# Antibody Fv variants against the bacterial toxin RelE

Target, addiction module toxin RelE: MYMAWRIEYSAEAFATLRRIPANLARTIRGKVERLAADPYAPNNNVRALKGRSGYRLRVGNWRVLYELRGDALLVHVMAVAPRGGAYD

Starting Fv, numbered sequentially along each chain: VH: QVQLVQSGAEVKKPGSSVKVSCKASGGNFRGKIVHWVRQAPGQGLEYLGYIDIYFGQANYNEKFKGRVTITADKSTSTAYMELSSLRSEDTAVYYCARYVATPSGTVTLYWGQGTMVTVSS VL: DVVMTQSPLSLPVTLGQPASISCRSSQSLVSSFGINYLYWFQQRPGQSPRRLIYKASNRDSGVPDRFSGSGSGTDFTLKISRVEAEDVGVYYCMQSIQTLLTFGQGTKLEIK

The predicted pose of the binder on its target:
Amino acid sequence: MYMAWRIEYSAEAFATLRRIPANLARTIRGKVERLAADPYAPNNNVRALKGRSGYRLRVGNWRVLYELRGDALLVHVMAVAPRGGAYD
Amino acid sequence: QVQLVQSGAEVKKPGSSVKVSCKASGGNFRGKIVHWVRQAPGQGLEYLGYIDIYFGQANYNEKFKGRVTITADKSTSTAYMELSSLRSEDTAVYYCARYVATPSGTVTLYWGQGTMVTVSS
Amino acid sequence: DVVMTQSPLSLPVTLGQPASISCRSSQSLVSSFGINYLYWFQQRPGQSPRRLIYKASNRDSGVPDRFSGSGSGTDFTLKISRVEAEDVGVYYCMQSIQTLLTFGQGTKLEIK
Repeated sequence: MYMAWRIEYSAEAFATLRRIPANLARTIRGKVERLAADPYAPNNNVRALKGRSGYRLRVGNWRVLYELRGDALLVHVMAVAPRGGAYD
Repeated sequence: QVQLVQSGAEVKKPGSSVKVSCKASGGNFRGKIVHWVRQAPGQGLEYLGYIDIYFGQANYNEKFKGRVTITADKSTSTAYMELSSLRSEDTAVYYCARYVATPSGTVTLYWGQGTMVTVSS
Repeated sequence: DVVMTQSPLSLPVTLGQPASISCRSSQSLVSSFGINYLYWFQQRPGQSPRRLIYKASNRDSGVPDRFSGSGSGTDFTLKISRVEAEDVGVYYCMQSIQTLLTFGQGTKLEIK
């Protein structure tokens, strides 16, 4: 019996989701929820980050930076940022 | 039935390399991270690094940077740890470990049986 | 790297008496959502390590209730309410707030 992965947003990621338009925030949250159902399912919008641990999920012109915590079955969203930002 | 089966014991000369394998079978493994840990005789646990066997992304304890290489073959669910430029202080039991979901819905860290590597002149 | 420091490193205990092991981390192990990424392992002589406690205070399946974990942030404790002969071994704390894991030095529990 599989357990779905839980989702936690960092304080930074949560603050960003509160600042952006509500429709965009809902879209991003929905994509993260689908990711958490099976984080290793084939997904052309996911890449491993270079030179550090973690992954990037593309949502339109936005990027969701996250880590997978297998010990807790947890998707930990570190940041939500536009393309070309400090986290791109 | 979950298994993490490691390759057999090895005796090596100083300056050589060793490559230990860790094959997963059965069980309900969660995530694709394989951790590598060693334990010298009479000593504590020492973390070497990990690999995400799906993406091939490896990261290492800074102490072993340049000497340890961790790789994987995702088609066989096998991870490999190679330690080069061996010294006598590298004599240790080398373990792999992965997270496994239990029937009760919890997750535990499951350890392989260990691989004794002896480095002697 | 997160440095994990255990005390004591050697713990002789009389059968039936309590035991307590401290673990301190060089940085906080608690997430912004209150999860402490701190784990306790037991290694009996000649065996692979076995997880006892996950997320600071939760016992793993099959772990006797005489084992308990407590603490948050940077200070954590493993307690055994009444030590039994089978508890002989080395106990390690481990952090997973980072994907790169680090362990305490270990505490060797012996029956005196």

All structures are predicted, and every binding outcome is computed from their interfaces rather than measured.

(1) Light-chain F33Y, in CDR-L1, is predicted to bind far more tightly than the starting Fv. Phe33 rests against target Glu8 and Tyr9, on a strand. Tyrosine keeps the Glu8 contact and hydrogen-bonds to the Tyr9 backbone, while light-chain Tyr37 gains both packing and a hydrogen bond with Glu8. The added hydroxyl probably helps anchor the loop to the strand without sacrificing the aromatic ring. This candidate becomes the baseline.

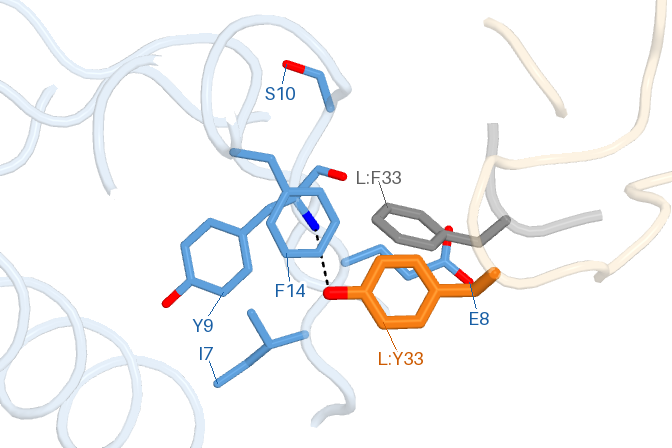
Light-chain F33Y near target Glu8, Tyr9 and Phe14, with the old side chain gray, the new one orange and target residues blue. In every panel, a dashed line is a polar contact in that particular model; only those that persist from model to model count as bonds in the text.

(2) Heavy-chain G31S, in CDR-H1, improves predicted binding. Gly31 only grazes target Trp5 and Tyr40, and serine extends this light contact to Gly70 and Leu73. Heavy-chain Tyr54 gains a hydrogen bond to the target Tyr40 backbone, while heavy-chain Phe55 loses its packing on target Ala48. The benefit may be indirect, since serine is less flexible than glycine and could steady the loop. The mutation is carried forward.

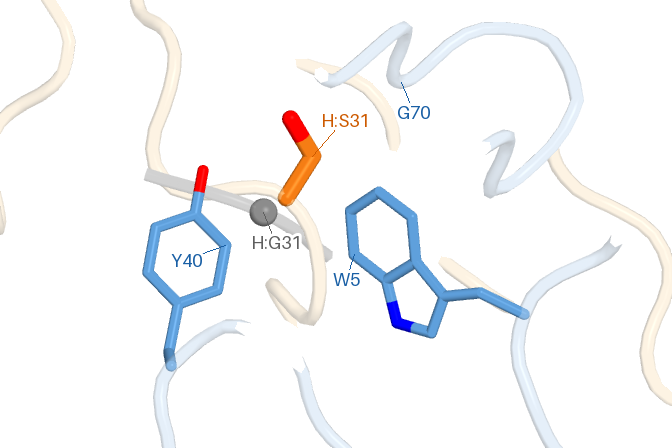
Heavy-chain G31S beside target Trp5, Tyr40 and Gly70.

(3) Heavy-chain R30N, also in CDR-H1, makes a much poorer predicted binder. Arg30 lies against target Tyr2 and Leu73 and hydrogen-bonds to the Met3 backbone. Asparagine retains only the Leu73 contact, and heavy-chain Asn28 also comes away from Tyr2. The shorter side chain seems unable to reproduce arginine's hold on the target's N-terminus. The baseline keeps Arg30.

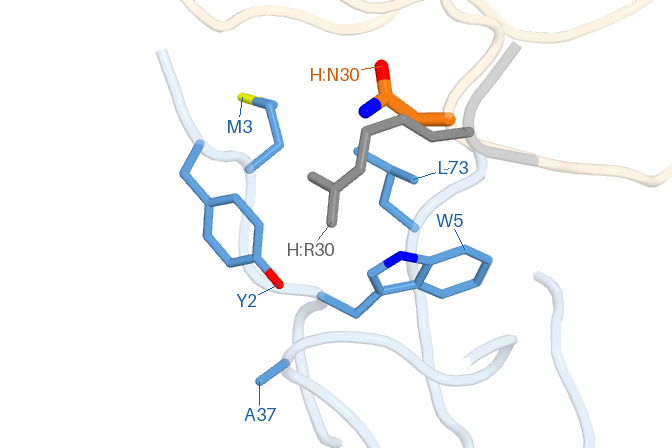
Heavy-chain R30N with target Tyr2, Met3 and Leu73.

(4) Heavy-chain S104G and light-chain Y37Q together are predicted to diminish binding sharply. In CDR-H3, Ser104 merely brushes target Met3, and glycine makes no lasting contact. In CDR-L1, Tyr37 hydrogen-bonds to target Glu8 and packs against Glu8 and Leu74, whereas glutamine only skims Asp71. Light-chain Ser31 also loses its bond to Glu8, heavy-chain Arg30 its packing on target Leu73, and heavy-chain Gln57 its bond to the target Gly54 backbone. More contacts are at stake at position 37, but the two effects are not separated. Neither mutation is kept.

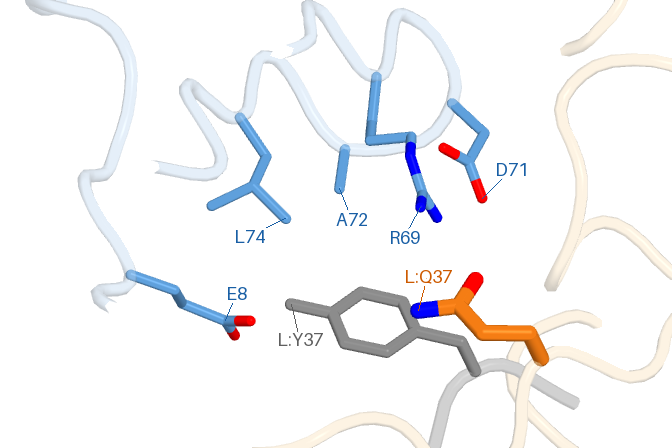
Light-chain Y37Q among target Glu8, Asp71 and Leu74.

(5) With heavy-chain K32P, in CDR-H1, predicted binding is greatly reduced. Lys32 packs against target Tyr40, a contact suited to lysine's long aliphatic stem and positive tip. The proline candidate cannot be placed reliably on the target, so its contacts are unknown. Proline may both remove that packing and distort the loop. The baseline stands.

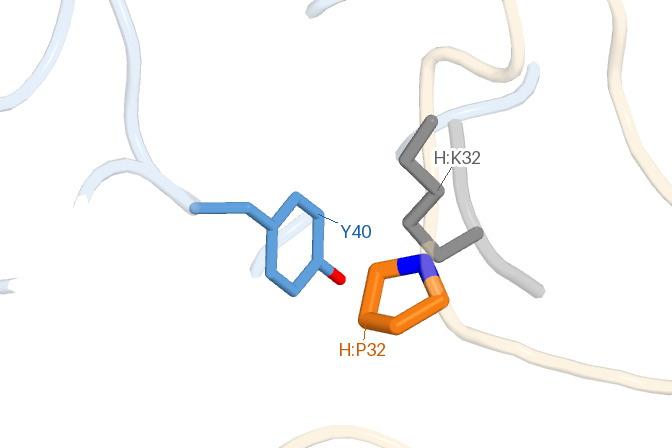
Heavy-chain K32P next to target Tyr40.

(6) Heavy-chain Q57V, in CDR-H2, leaves predicted binding essentially unchanged. Gln57 hydrogen-bonds to the backbone of target Arg52 and Gly54 and sits against Ser53. Valine has no polar side-chain group and makes only glancing contact with target Ala48. The bonds to this loop apparently bring little net benefit, perhaps because water can replace them. The baseline retains glutamine.

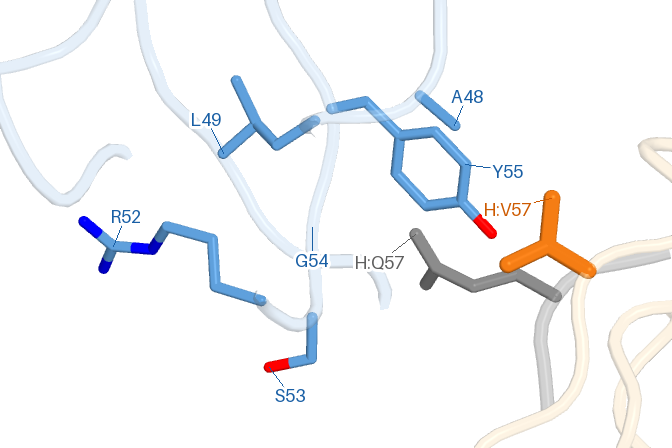
Heavy-chain Q57V alongside target Ala48, Arg52, Ser53 and Gly54.

(7) The heavy-chain F55N candidate is predicted to bind much more weakly. Phe55, in CDR-H2, covers a hydrophobic patch formed by target Tyr40, Val46 and Tyr55. Asparagine instead touches Ala48 and hydrogen-bonds to Tyr55, and heavy-chain Asp52 and Tyr54 both lose their hydrogen bonds to target Tyr40. New packing by heavy-chain Arg30, Ser31 and Tyr54 does not compensate. The phenyl ring probably both buries the patch and positions its polar neighbours, and it stays in the baseline.

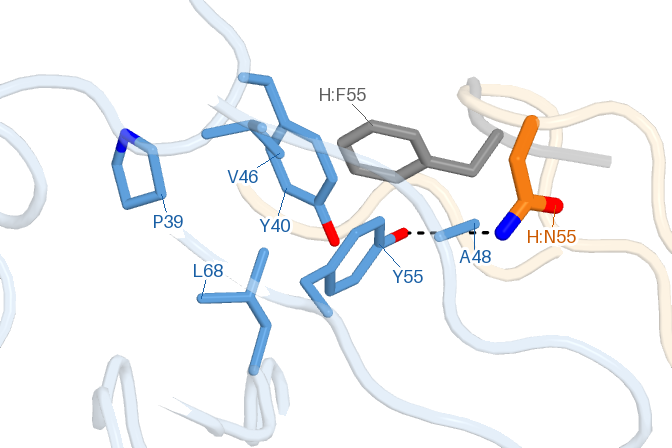
Heavy-chain F55N facing target Tyr40, Val46, Ala48 and Tyr55.

(8) Heavy-chain K32Y is a far poorer predicted binder than the baseline. Where lysine lies against target Tyr40, tyrosine yields no dependable model of the complex. Aromatic rings can stack, but a broad, rigid side chain may not fit a space occupied by flexible lysine. The mutation is dropped.

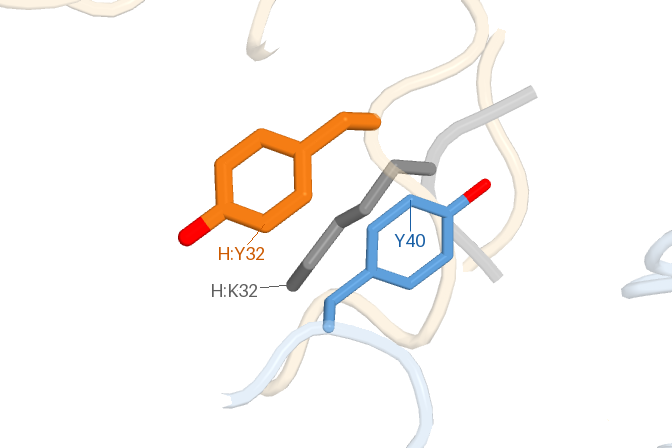
Heavy-chain K32Y beside target Tyr40.

(9) Predicted binding is about the same after heavy-chain S104T. Serine's faint contact with target Met3 gives way to no persistent contact for threonine. This CDR-H3 position appears peripheral, leaving an extra methyl group little to bury or disturb. The baseline is unchanged.

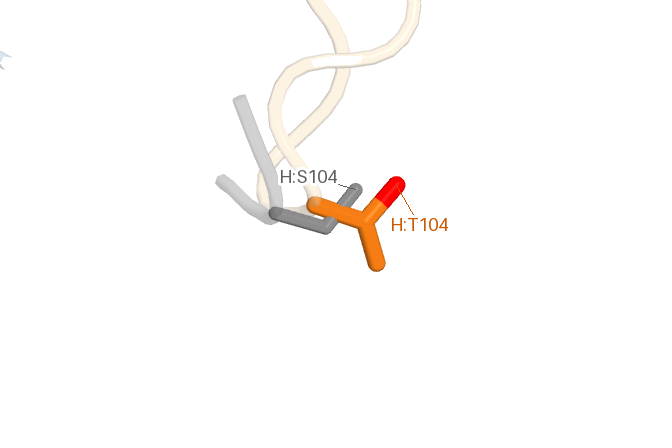
Heavy-chain S104T, with no target residue near enough to be drawn.

(10) Heavy-chain K32G is predicted to diminish binding. Lysine's packing against target Tyr40 is replaced by a hydrogen bond from the glycine backbone to the same residue. Heavy-chain Tyr54 loses its bond to the Tyr40 backbone, and heavy-chain Asn28 its contact with target Tyr2. The penalty is smaller than with proline or tyrosine, suggesting that an absent side chain is easier to accommodate than an ill-fitting one. Lys32 stays.

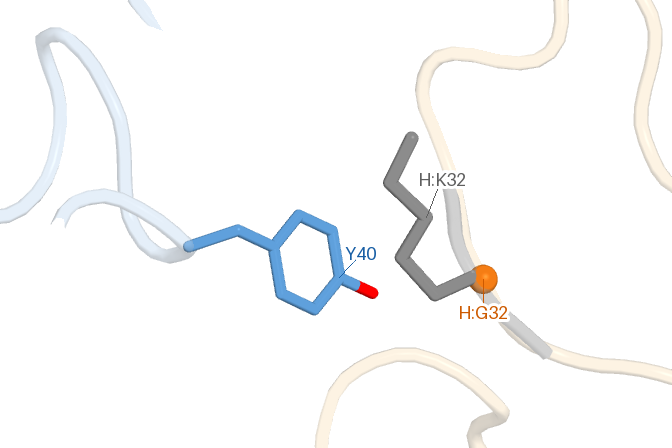
Heavy-chain K32G with target Tyr40.

(11) Light-chain I97M, in CDR-L3, has no appreciable effect on predicted binding. Both residues hydrogen-bond to target Arg69 through their own backbone, which likely explains the tolerance for a different side chain. Light-chain Tyr33 and Tyr37 lose packing against target Tyr9 and Glu8, respectively, at no evident cost. The baseline keeps isoleucine.

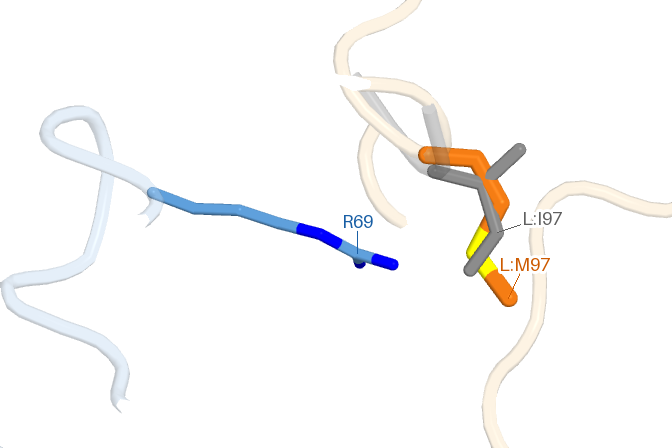
Light-chain I97M near target Arg69.

(12) Combining heavy-chain K32L and Q57E greatly reduces predicted binding. In the baseline, Lys32 meets target Tyr40 and Gln57 engages the target loop from Arg52 to Gly54, but this candidate has no trustworthy binding orientation. Leucine is branched and uncharged, and glutamate cannot donate glutamine's hydrogen bonds. The earlier single mutations make position 32 the likelier cause, although a cost from the new negative charge cannot be excluded. Both mutations are discarded.

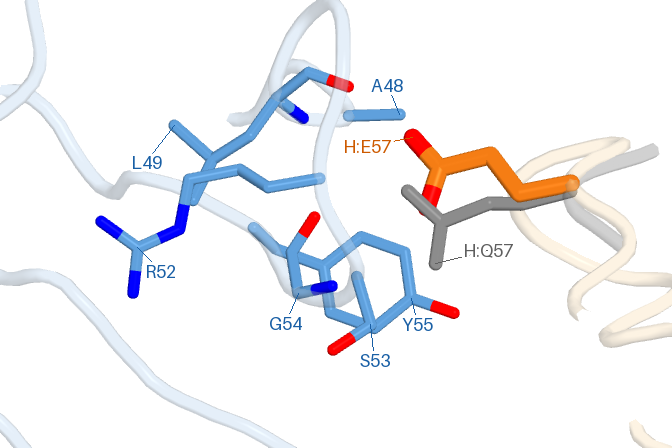
Heavy-chain Q57E, laid onto the earlier design's pose, near target Arg52, Ser53 and Gly54.

(13) Heavy-chain Y99R, in CDR-H3, is predicted to bind far more weakly. Tyr99 packs against target Gly70 and Asp71; arginine keeps those contacts and adds hydrogen bonds to both backbones. Light-chain Ile35 gains contact with target Arg6, while light-chain Tyr33 loses packing on target Tyr9. These contacts do not explain so large a loss. One possibility is that burying a charge in place of a ring costs more than the new bonds repay. Tyr99 is retained.

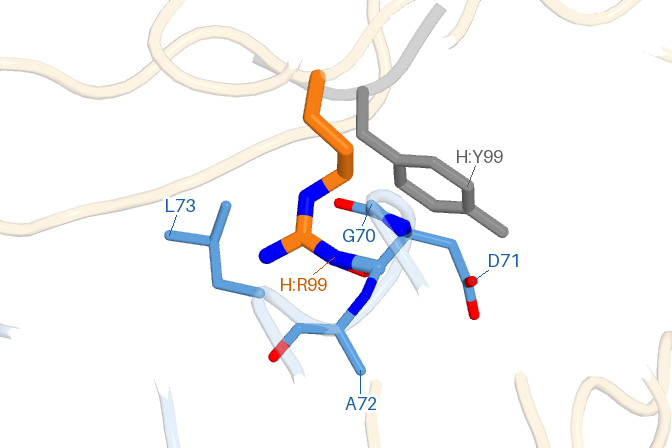
Heavy-chain Y99R beside target Gly70, Asp71, Ala72 and Leu73.

(14) Heavy-chain R30Y is predicted to diminish binding severely. Like arginine, tyrosine contacts target Tyr2 and Leu73. It also packs against Met3, but bonds to the backbone of Met1 and Tyr2 instead of Met3. Heavy-chain Asn28 loses its packing on target Tyr2, as does light-chain Tyr37 on target Glu8. The contacts alone give no clear explanation, though the similar result with asparagine suggests that arginine's charge or its Met3 bond matters. The baseline stands.

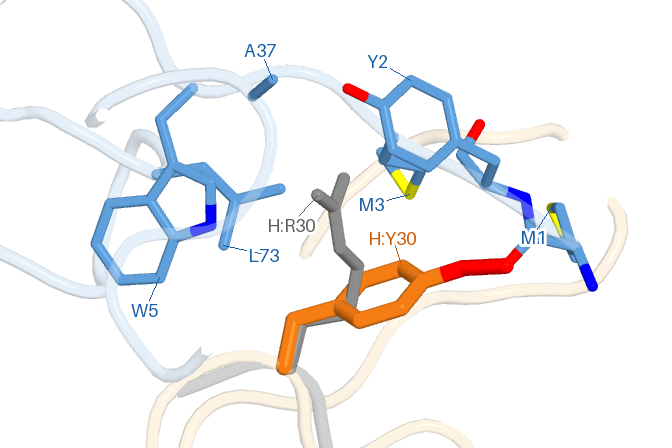
Heavy-chain R30Y among target Met1, Tyr2, Met3 and Leu73.

(15) Heavy-chain I33L paired with light-chain S96Y is predicted to boost binding. In CDR-H1, leucine keeps isoleucine's marginal contacts with target Tyr40 and Leu68 and also brushes Tyr55. In CDR-L3, Ser96 hydrogen-bonds to target Asp71; tyrosine instead packs against Arg69 and Asp71, bonds to the Gly70 backbone and uses its own backbone to bond to Arg69. Elsewhere, heavy-chain Phe55 regains target Ala48, heavy-chain Asn59 bonds to the target Ser53 backbone, and light-chain Tyr37 settles against Asp71. Fuller coverage of the Asp71 loop is a plausible reason, but neither mutation is tested alone. Both enter the baseline.

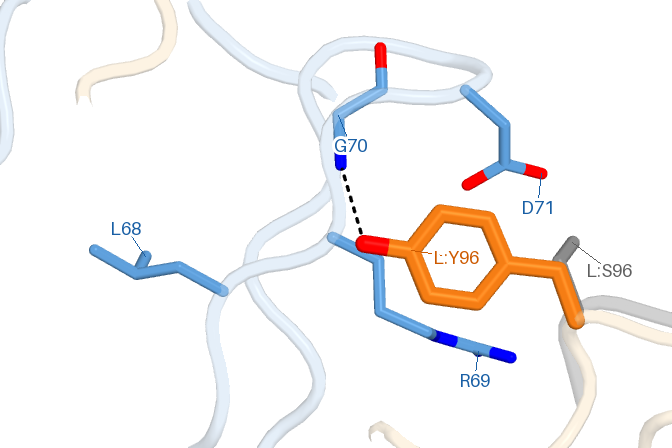
Light-chain S96Y with target Leu68, Arg69, Gly70 and Asp71.

(16) Light-chain I97V is neither a better nor a poorer predicted binder than the new baseline. Its backbone hydrogen bond to target Arg69 persists, and light-chain Tyr37 shifts its packing from target Asp71 to Arg69. As with methionine, the main chain appears to do the work at this position. The mutation is not adopted.

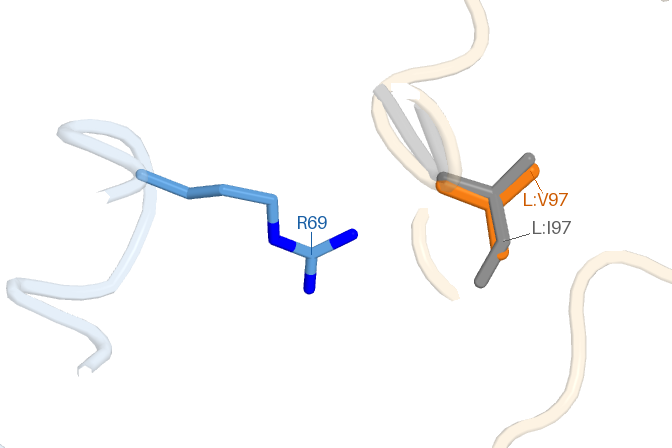
Light-chain I97V next to target Arg69.

(17) With heavy-chain K32M and V107S together, predicted binding is strongly reduced. Methionine preserves lysine's packing on target Tyr40 but lacks its charge. In CDR-H3, Val107 fits against target Asp71 and Leu73, whereas serine only grazes Gly70, Asp71 and Ala72. Light-chain Arg51 gains a salt bridge with Asp71, but light-chain Tyr37 loses its packing there and heavy-chain Asn59 its bond to target Ser53. The lost charge, the lost nonpolar contact or both could be responsible. Neither mutation is kept.

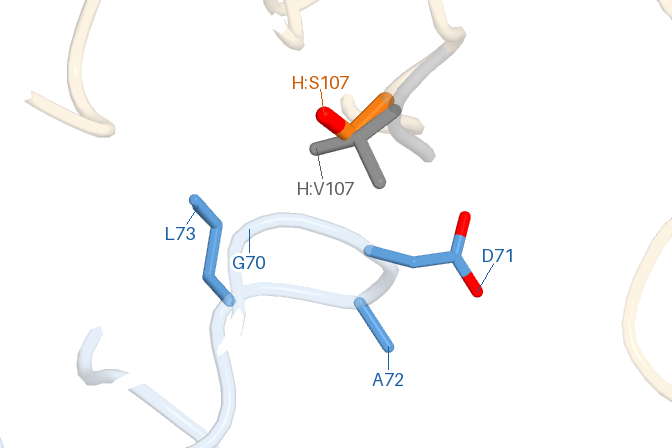
Heavy-chain V107S facing target Gly70, Asp71, Ala72 and Leu73.

The best design overall is candidate 15, which carries heavy-chain G31S and I33L and light-chain F33Y and S96Y. Its interface is modelled with confidence, and it is predicted to bind far more tightly than the starting Fv.

Final Fv: VH: QVQLVQSGAEVKKPGSSVKVSCKASGGNFRSKLVHWVRQAPGQGLEYLGYIDIYFGQANYNEKFKGRVTITADKSTSTAYMELSSLRSEDTAVYYCARYVATPSGTVTLYWGQGTMVTVSS VL: DVVMTQSPLSLPVTLGQPASISCRSSQSLVSSYGINYLYWFQQRPGQSPRRLIYKASNRDSGVPDRFSGSGSGTDFTLKISRVEAEDVGVYYCMQYIQTLLTFGQGTKLEIK

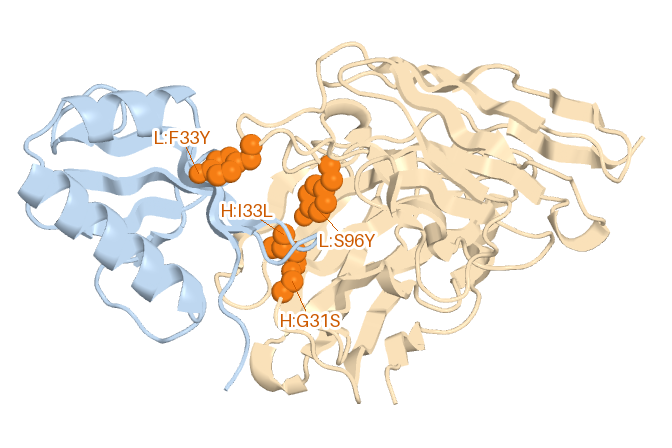
The whole final complex, with the target pale blue, the binder pale orange and side chains that differ from the start as orange spheres.

Around target Tyr40, Val46 and Tyr55, the predictions favor a hydrophobic ring at heavy-chain position 55 and lysine at heavy-chain position 32, supported by heavy-chain Asp52 and Tyr54. At the target's N-terminus, they favor the long, positively charged heavy-chain Arg30, which spans Met3 and Leu73. Along the strand bearing target Glu8 and Tyr9, they favor rings that also form hydrogen bonds: light-chain Tyr33 and, on less direct evidence, Tyr37.

The target loop from Arg69 to Leu73 is held by heavy-chain Tyr99 and Val107 and light-chain Tyr39 and Tyr96. Aromatic and nonpolar packing with a few hydrogen bonds appears to suit it, although Val107 and Tyr96 are assessed only in paired mutations and Tyr39 is never varied. Heavy-chain position 31 favors serine over glycine, while heavy-chain positions 57 and 104 and light-chain position 97 tolerate the single mutations tried.

The predictions argue against replacing heavy-chain Arg30 or Lys32, exchanging interface rings for small polar or charged side chains, and assuming that additional hydrogen bonds alone will improve a design.